The starting design is a minibinder of two helices joined by a short loop, set against the allophycocyanin alpha-B chain from bacteria.

Target sequence: MSLITELILNADSEARYPAPKEIRIFQDFLKTGERRIRIAKTLAENEQRIVQNGSARFWERCPNTPSNSGNERKTASCQRDQGWYVRLIAYSILAGSERPLEEIGTFGIKEMYNNLEIPIRNIAECMRCLKEEAMSLMSEEDGAEVAPYFDLIINSLS

Starting binder: MSEEEKKIKKVLNDLRLTKKAMKKMYEKVGLDESDEKSYESLDADYSLAIEFYEEMLEELEED

The binder's first helix runs from the target's R80 and W84, past Y91 and I104, to its N-terminal region. There the binder's M22, M25 and V29 meet a hydrophobic patch around target F26. The second helix returns along the target's L30, I37 and L94 to R87. All structures here are generated by a model, and every effect on binding is computed from them rather than measured.

The first step is I8->K, in the binder's first helix, and the variant is predicted to bind more weakly than its parent, the best design so far. The isoleucine rests against target W84, whereas the lysine variant cannot be placed reliably. A charged side chain probably makes a poor replacement in this nonpolar contact.

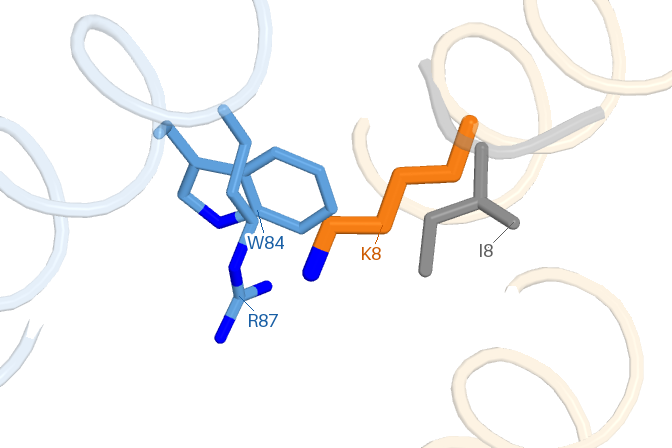
I8->K, with the variant laid onto the parent's pose near target W84 and R87; in all close-ups the old side chain is gray, the new one orange and the target blue. Each close-up shows one of several predicted models, with close polar atoms joined by dashes; the text counts only contacts that most of the models share.

With T18->Y, midway along the same helix, the modelled interaction gets weaker. The threonine sits against target S2 and hydrogen-bonds to it. The tyrosine variant has no dependable pose, which suggests that a large, rigid ring is hard to fit beside the target's N-terminus.

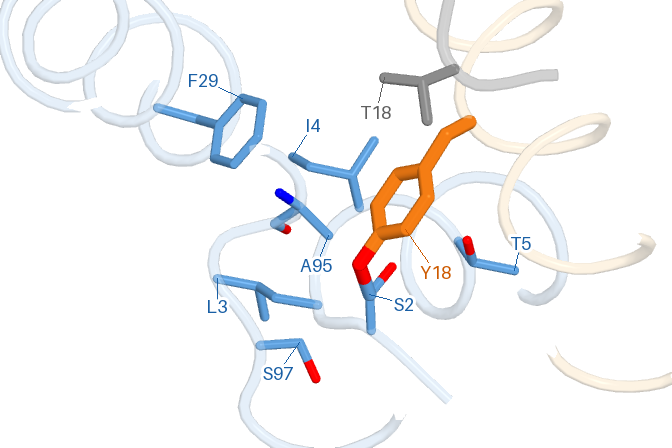
T18->Y among target residues including S2, I4, T5 and F29.

Pairing K24->I in the first helix with Y53->F in the second leaves predicted binding about the same. Position 24 gives up its salt bridge to target D12 but still touches D12 and I8. Without its hydroxyl, position 53 loses a hydrogen bond to the target's R87 backbone and lies against L88, Y91 and I104. The pose shifts too, taking the binder's K7 and I8 off target W84. New packing may offset the lost polar bonds, and neither mutation is kept from this step.

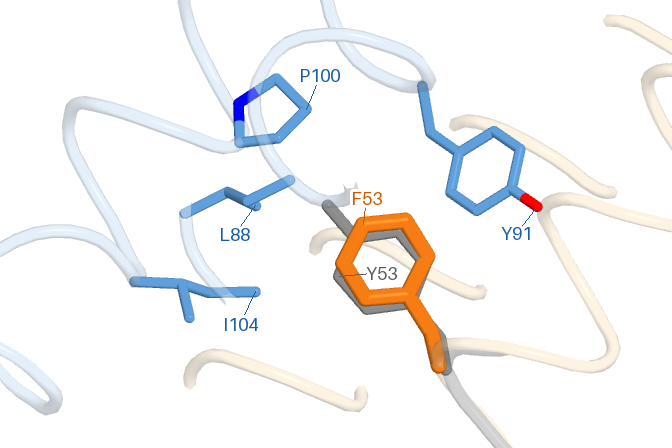
Y53->F beside target L88, Y91, P100 and I104, with the parent laid onto the new pose.

F52->L, in the second helix, also makes no appreciable difference to the modelled interaction. The phenylalanine only grazes target A44, and the leucine has no consistent partner, so there seems little to lose in this pose. The parent stands.

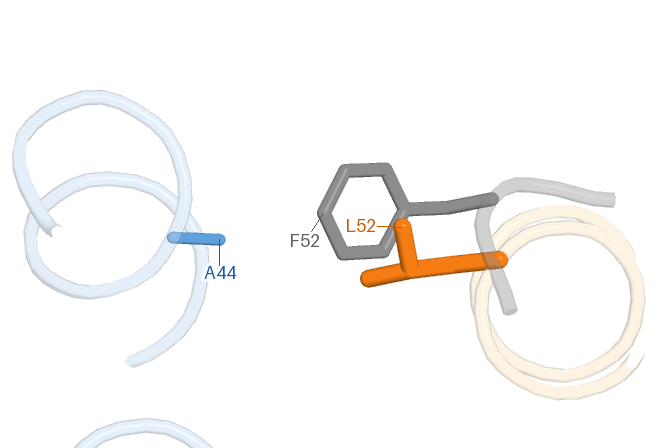
F52->L near target A44.

The next step, M25->Q near the end of the first helix, is predicted to bind more weakly. The methionine nestles among the target's I8, P18 and F26, while the glutamine variant yields no trustworthy placement. The two side chains are similar in length, so the likely problem is a polar amide in a hydrophobic hollow.

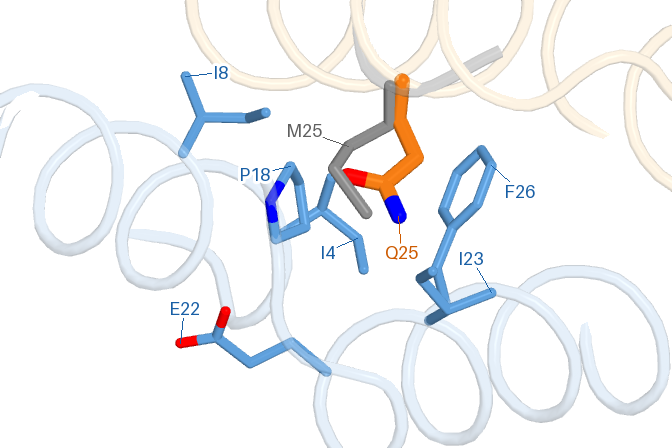
M25->Q near target I8, P18, I23 and F26, with the variant laid onto the parent's pose.

One turn earlier, M22->W weakens the modelled interaction. The methionine lies against the rings of target F26 and F29, and with tryptophan the binder's position becomes uncertain. Hydrophobicity alone is evidently not enough: a flexible chain can probably follow these rings where a broad indole cannot.

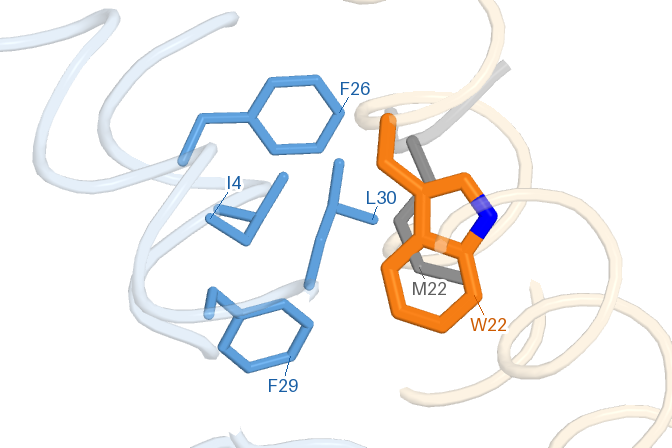
M22->W beside target I4, F26, F29 and L30.

D14->R in the first helix, with Y39->K and A49->S in the second, gives a design predicted to bind more weakly. In the parent, D14 hydrogen-bonds to the target's M1 backbone and touches Y91, Y39 covers target L30, and A49 brushes target L94. No reliable pose emerges for the variant. Reversing a charge or making either nonpolar contact more polar could each be costly, and their effects cannot be separated.

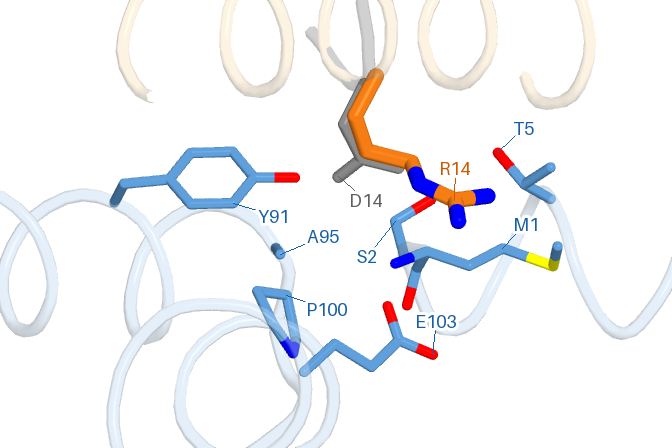
D14->R near target M1, S2, Y91 and E103, with the variant laid onto the parent's pose.

Another step combines E4->V near the binder's N-terminus with L42->F and Y46->Q in the second helix, and the modelled interaction gets weaker. E4 has a salt bridge to target R80 and a hydrogen bond to W84. L42 fits among the target's F29, L30, G33 and I37, while Y46 lies on target L94 and hydrogen-bonds to its backbone. The variant has no well-defined placement. Crowding at 42 and lost contacts at 4 or 46 are all plausible causes.

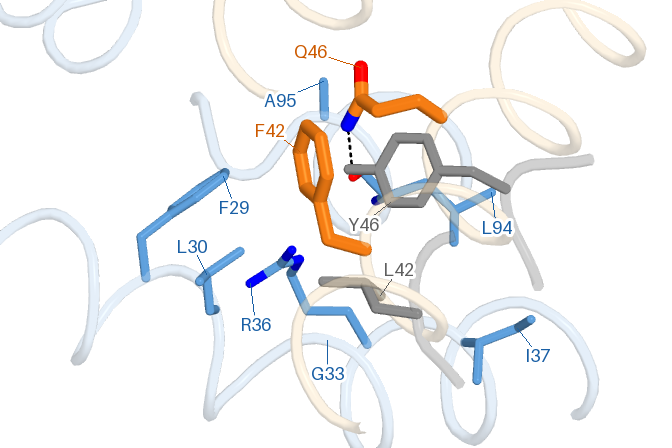
L42->F and Y46->Q near target F29, L30, G33, I37, L94 and A95.

With L17->E in the first helix and D45->M in the second, the design is predicted to bind far more tightly. Position 17 stays peripheral, skimming target T5 and now L9. At 45, the aspartate touches only target I37, while the methionine also reaches K41 and L94, replacing a charge beside nonpolar surface with a longer hydrophobic chain. Elsewhere, the binder's K7 and I8 leave target W84, E4 meets target F107, and K10 comes near the like-charged target R99. The contacts point toward M45, though this step cannot separate the two mutations. Both pass into the new parent.

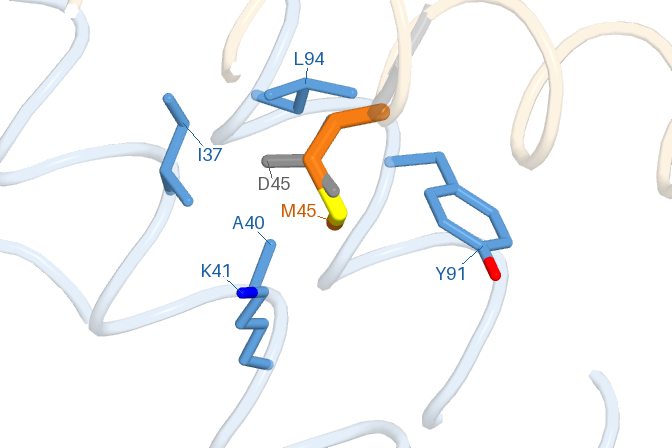
D45->M beside target I37, A40, K41, Y91 and L94, with the previous parent laid onto the new pose.

L31->F in the loop, together with L48->S and E59->Q in the second helix, makes the modelled interaction far weaker. F31 keeps the contact with target F26 and adds Q27, and position 48 remains marginal to target Y91. Q59 loses the glutamate's salt bridge to target R80 and only skims W84. The binder's M25 also parts from target I8, and E4 from F107, although K28 gains a hydrogen bond to the target's R16 backbone. The missing salt bridge and disturbed packing are both suspects, and the parent is retained.

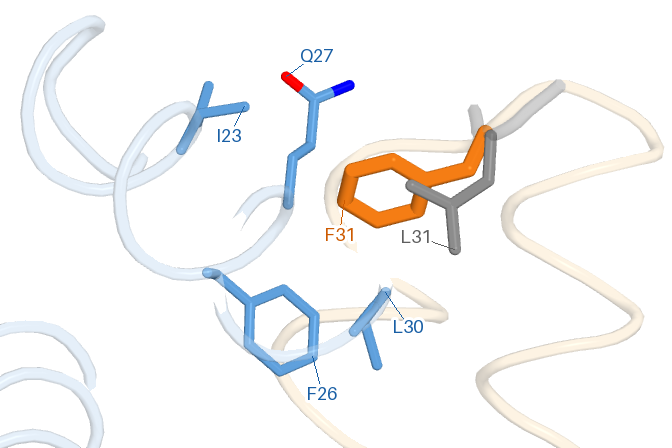
L31->F beside target I23, F26, Q27 and L30.

At the start of the second helix, S34->K is predicted to bind more weakly. The serine makes only glancing contact with target E34. A lysine might be expected to pair with that acid, but it finds no stable partner. The contacts leave the loss unexplained.

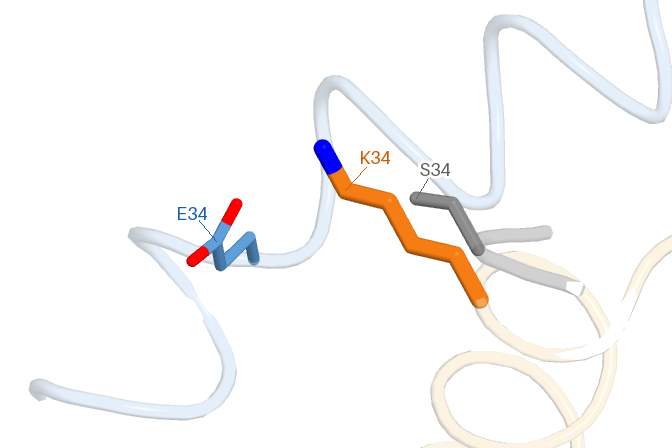
The binder's S34->K near target E34.

The modelled interaction gets weaker with Y39->Q, further along that helix. Both side chains touch target L30, and in the variant the binder's D35 does too, while K10 moves away from target R99. These changes show no clear penalty, though an amide may cover the leucine less well than a ring.

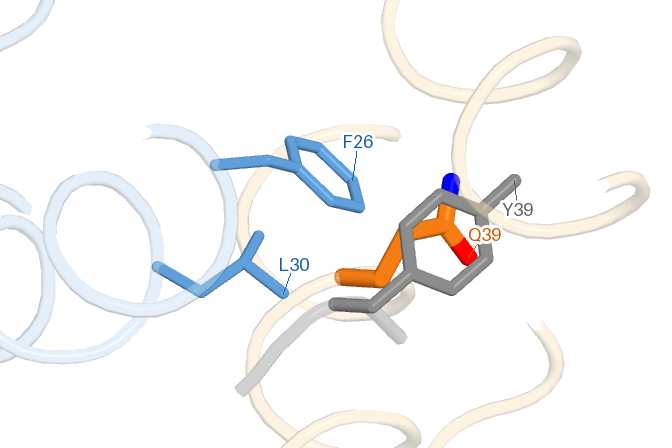
Y39->Q beside target F26 and L30.

E4->L, back in the first helix, is predicted to bind more tightly and joins the parent. By now the glutamate lies against target F107 rather than R80, and the leucine contacts both F107 and I104. The binder's E3 also reaches F107, D14 hydrogen-bonds to the target's M1 backbone, and E59 settles against target W84. Leucine probably suits these nonpolar neighbours better than an acid does. The earlier valine came with other mutations and a different starting pose, so it is no fair comparison.

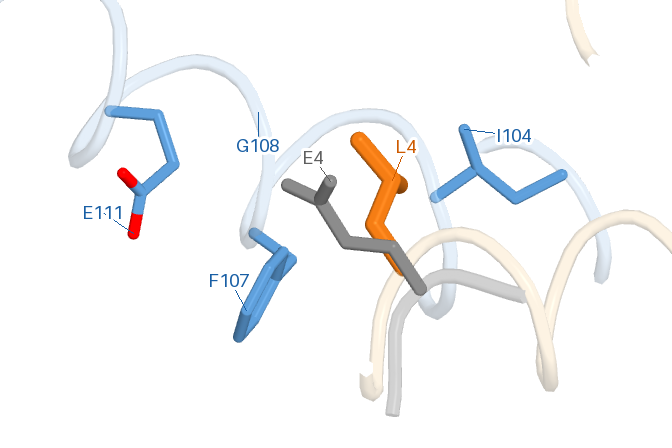
E4->L near target I104, F107, G108 and E111.

With S38->T in the second helix, the modelled interaction gets stronger, and the mutation is carried forward. The serine touches target L30, and the threonine extends to G33, where the lack of a side chain plausibly leaves room for an extra methyl group. The binder's L31 gains contact with target L30 and L42 with L94, while M45 loses I37.

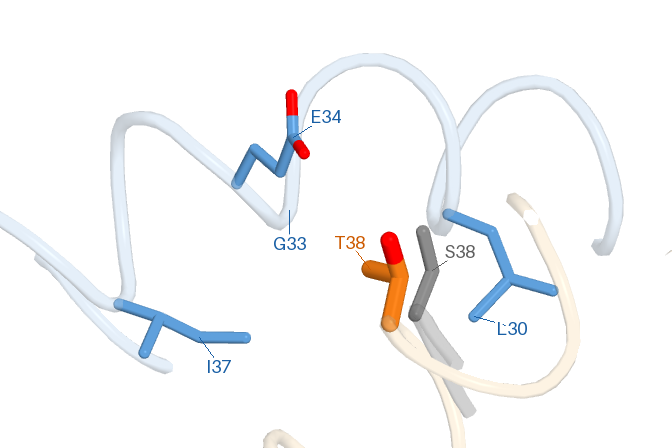
S38->T beside target L30, G33, E34 and I37.

T18->E, K24->I and Y26->S, all in the first helix, give a design predicted to bind more tightly, which becomes the parent. Neither T18 nor K24 still holds a consistent contact before this step. Now E18 lies against target S2 and T5, perhaps fitting more flexibly than tyrosine could, and I24 meets target I8 and D12. Position 26 stays at the fringe of target F26. The binder's K20, A21 and M22 gain contacts with target L9, T5 and M1 respectively, while Y39 leaves L30 and K28 loses its hydrogen bond to R16. Closer seating along the target's N-terminal region may explain the gain, but no single mutation can be credited.

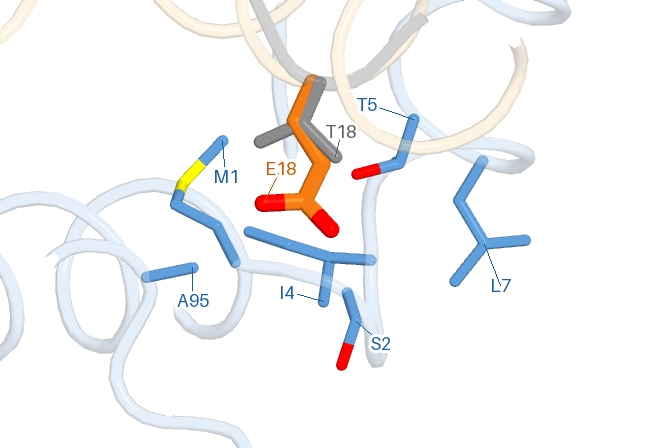
T18->E among target residues including M1, S2, I4 and T5.

E17->L restores the original residue in the first helix, and predicted binding is essentially unchanged. Either side chain rests on target L9. The variant adds contact between binder A21 and L9, and a salt bridge from K28 to target D12, without evident benefit. This suggests that D45->M supplied most of the earlier large gain, although the background has since changed. E17 stays.

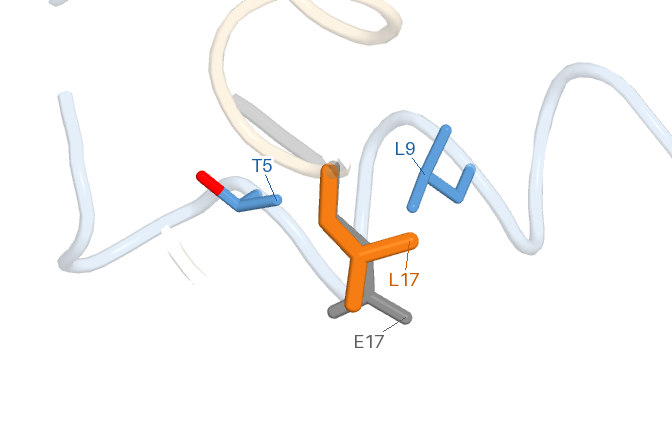
E17->L near target T5 and L9.

The best design overall carries E4->L, L17->E, T18->E, K24->I, Y26->S, S38->T and D45->M. It is predicted to bind far more tightly than the starting design, and its interface is modelled with confidence.

Final binder: MSELEKKIKKVLNDLREEKKAMKIMSEKVGLDESDEKTYESLDAMYSLAIEFYEEMLEELEED

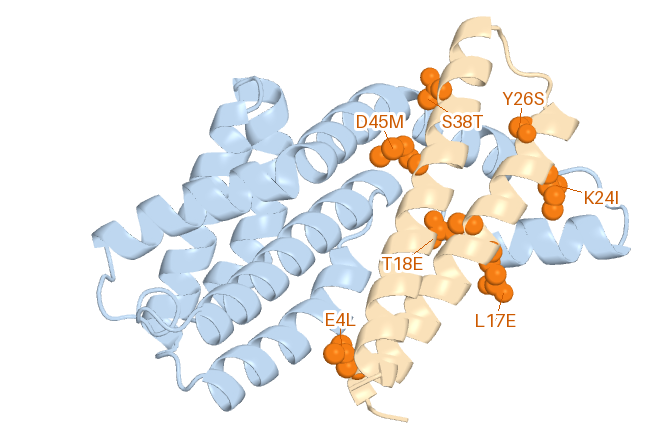
The whole final complex, with the target pale blue, the binder pale orange and the side chains that differ from the start as orange spheres.

For this target, the predictions favor well-fitted hydrophobic side chains along both helices. Binder positions 22 and 25 suit flexible, nonpolar methionines against the target's F26, F29, I8 and P18. Positions 4 and 8 favor aliphatic residues facing target I104, with leucine at 4 also covering F107. On the second helix, threonine at 38 fits beside target L30 and G33, and methionine at 45 appears to suit the surface formed by A40, K41 and L94. L42 and Y46 also meet target L94, and F52, Y53, M56 and L60 cover the region around target W84, L88 and Y91, though their individual worth is unproven.

Among polar contacts, the salt bridge from binder E59 to target R80 looks worth preserving, and K7 pairs with target E103. E18 and I24 are supported only as part of a group, while position 17 accepts glutamate or leucine. The predictions disfavor large aromatic rings at 18 and 22, lysine at 8 and 34, and glutamine at 25 and 39. They lean toward modest extensions of nonpolar contact, and give no assurance that a charge placed near an opposite one will form a salt bridge.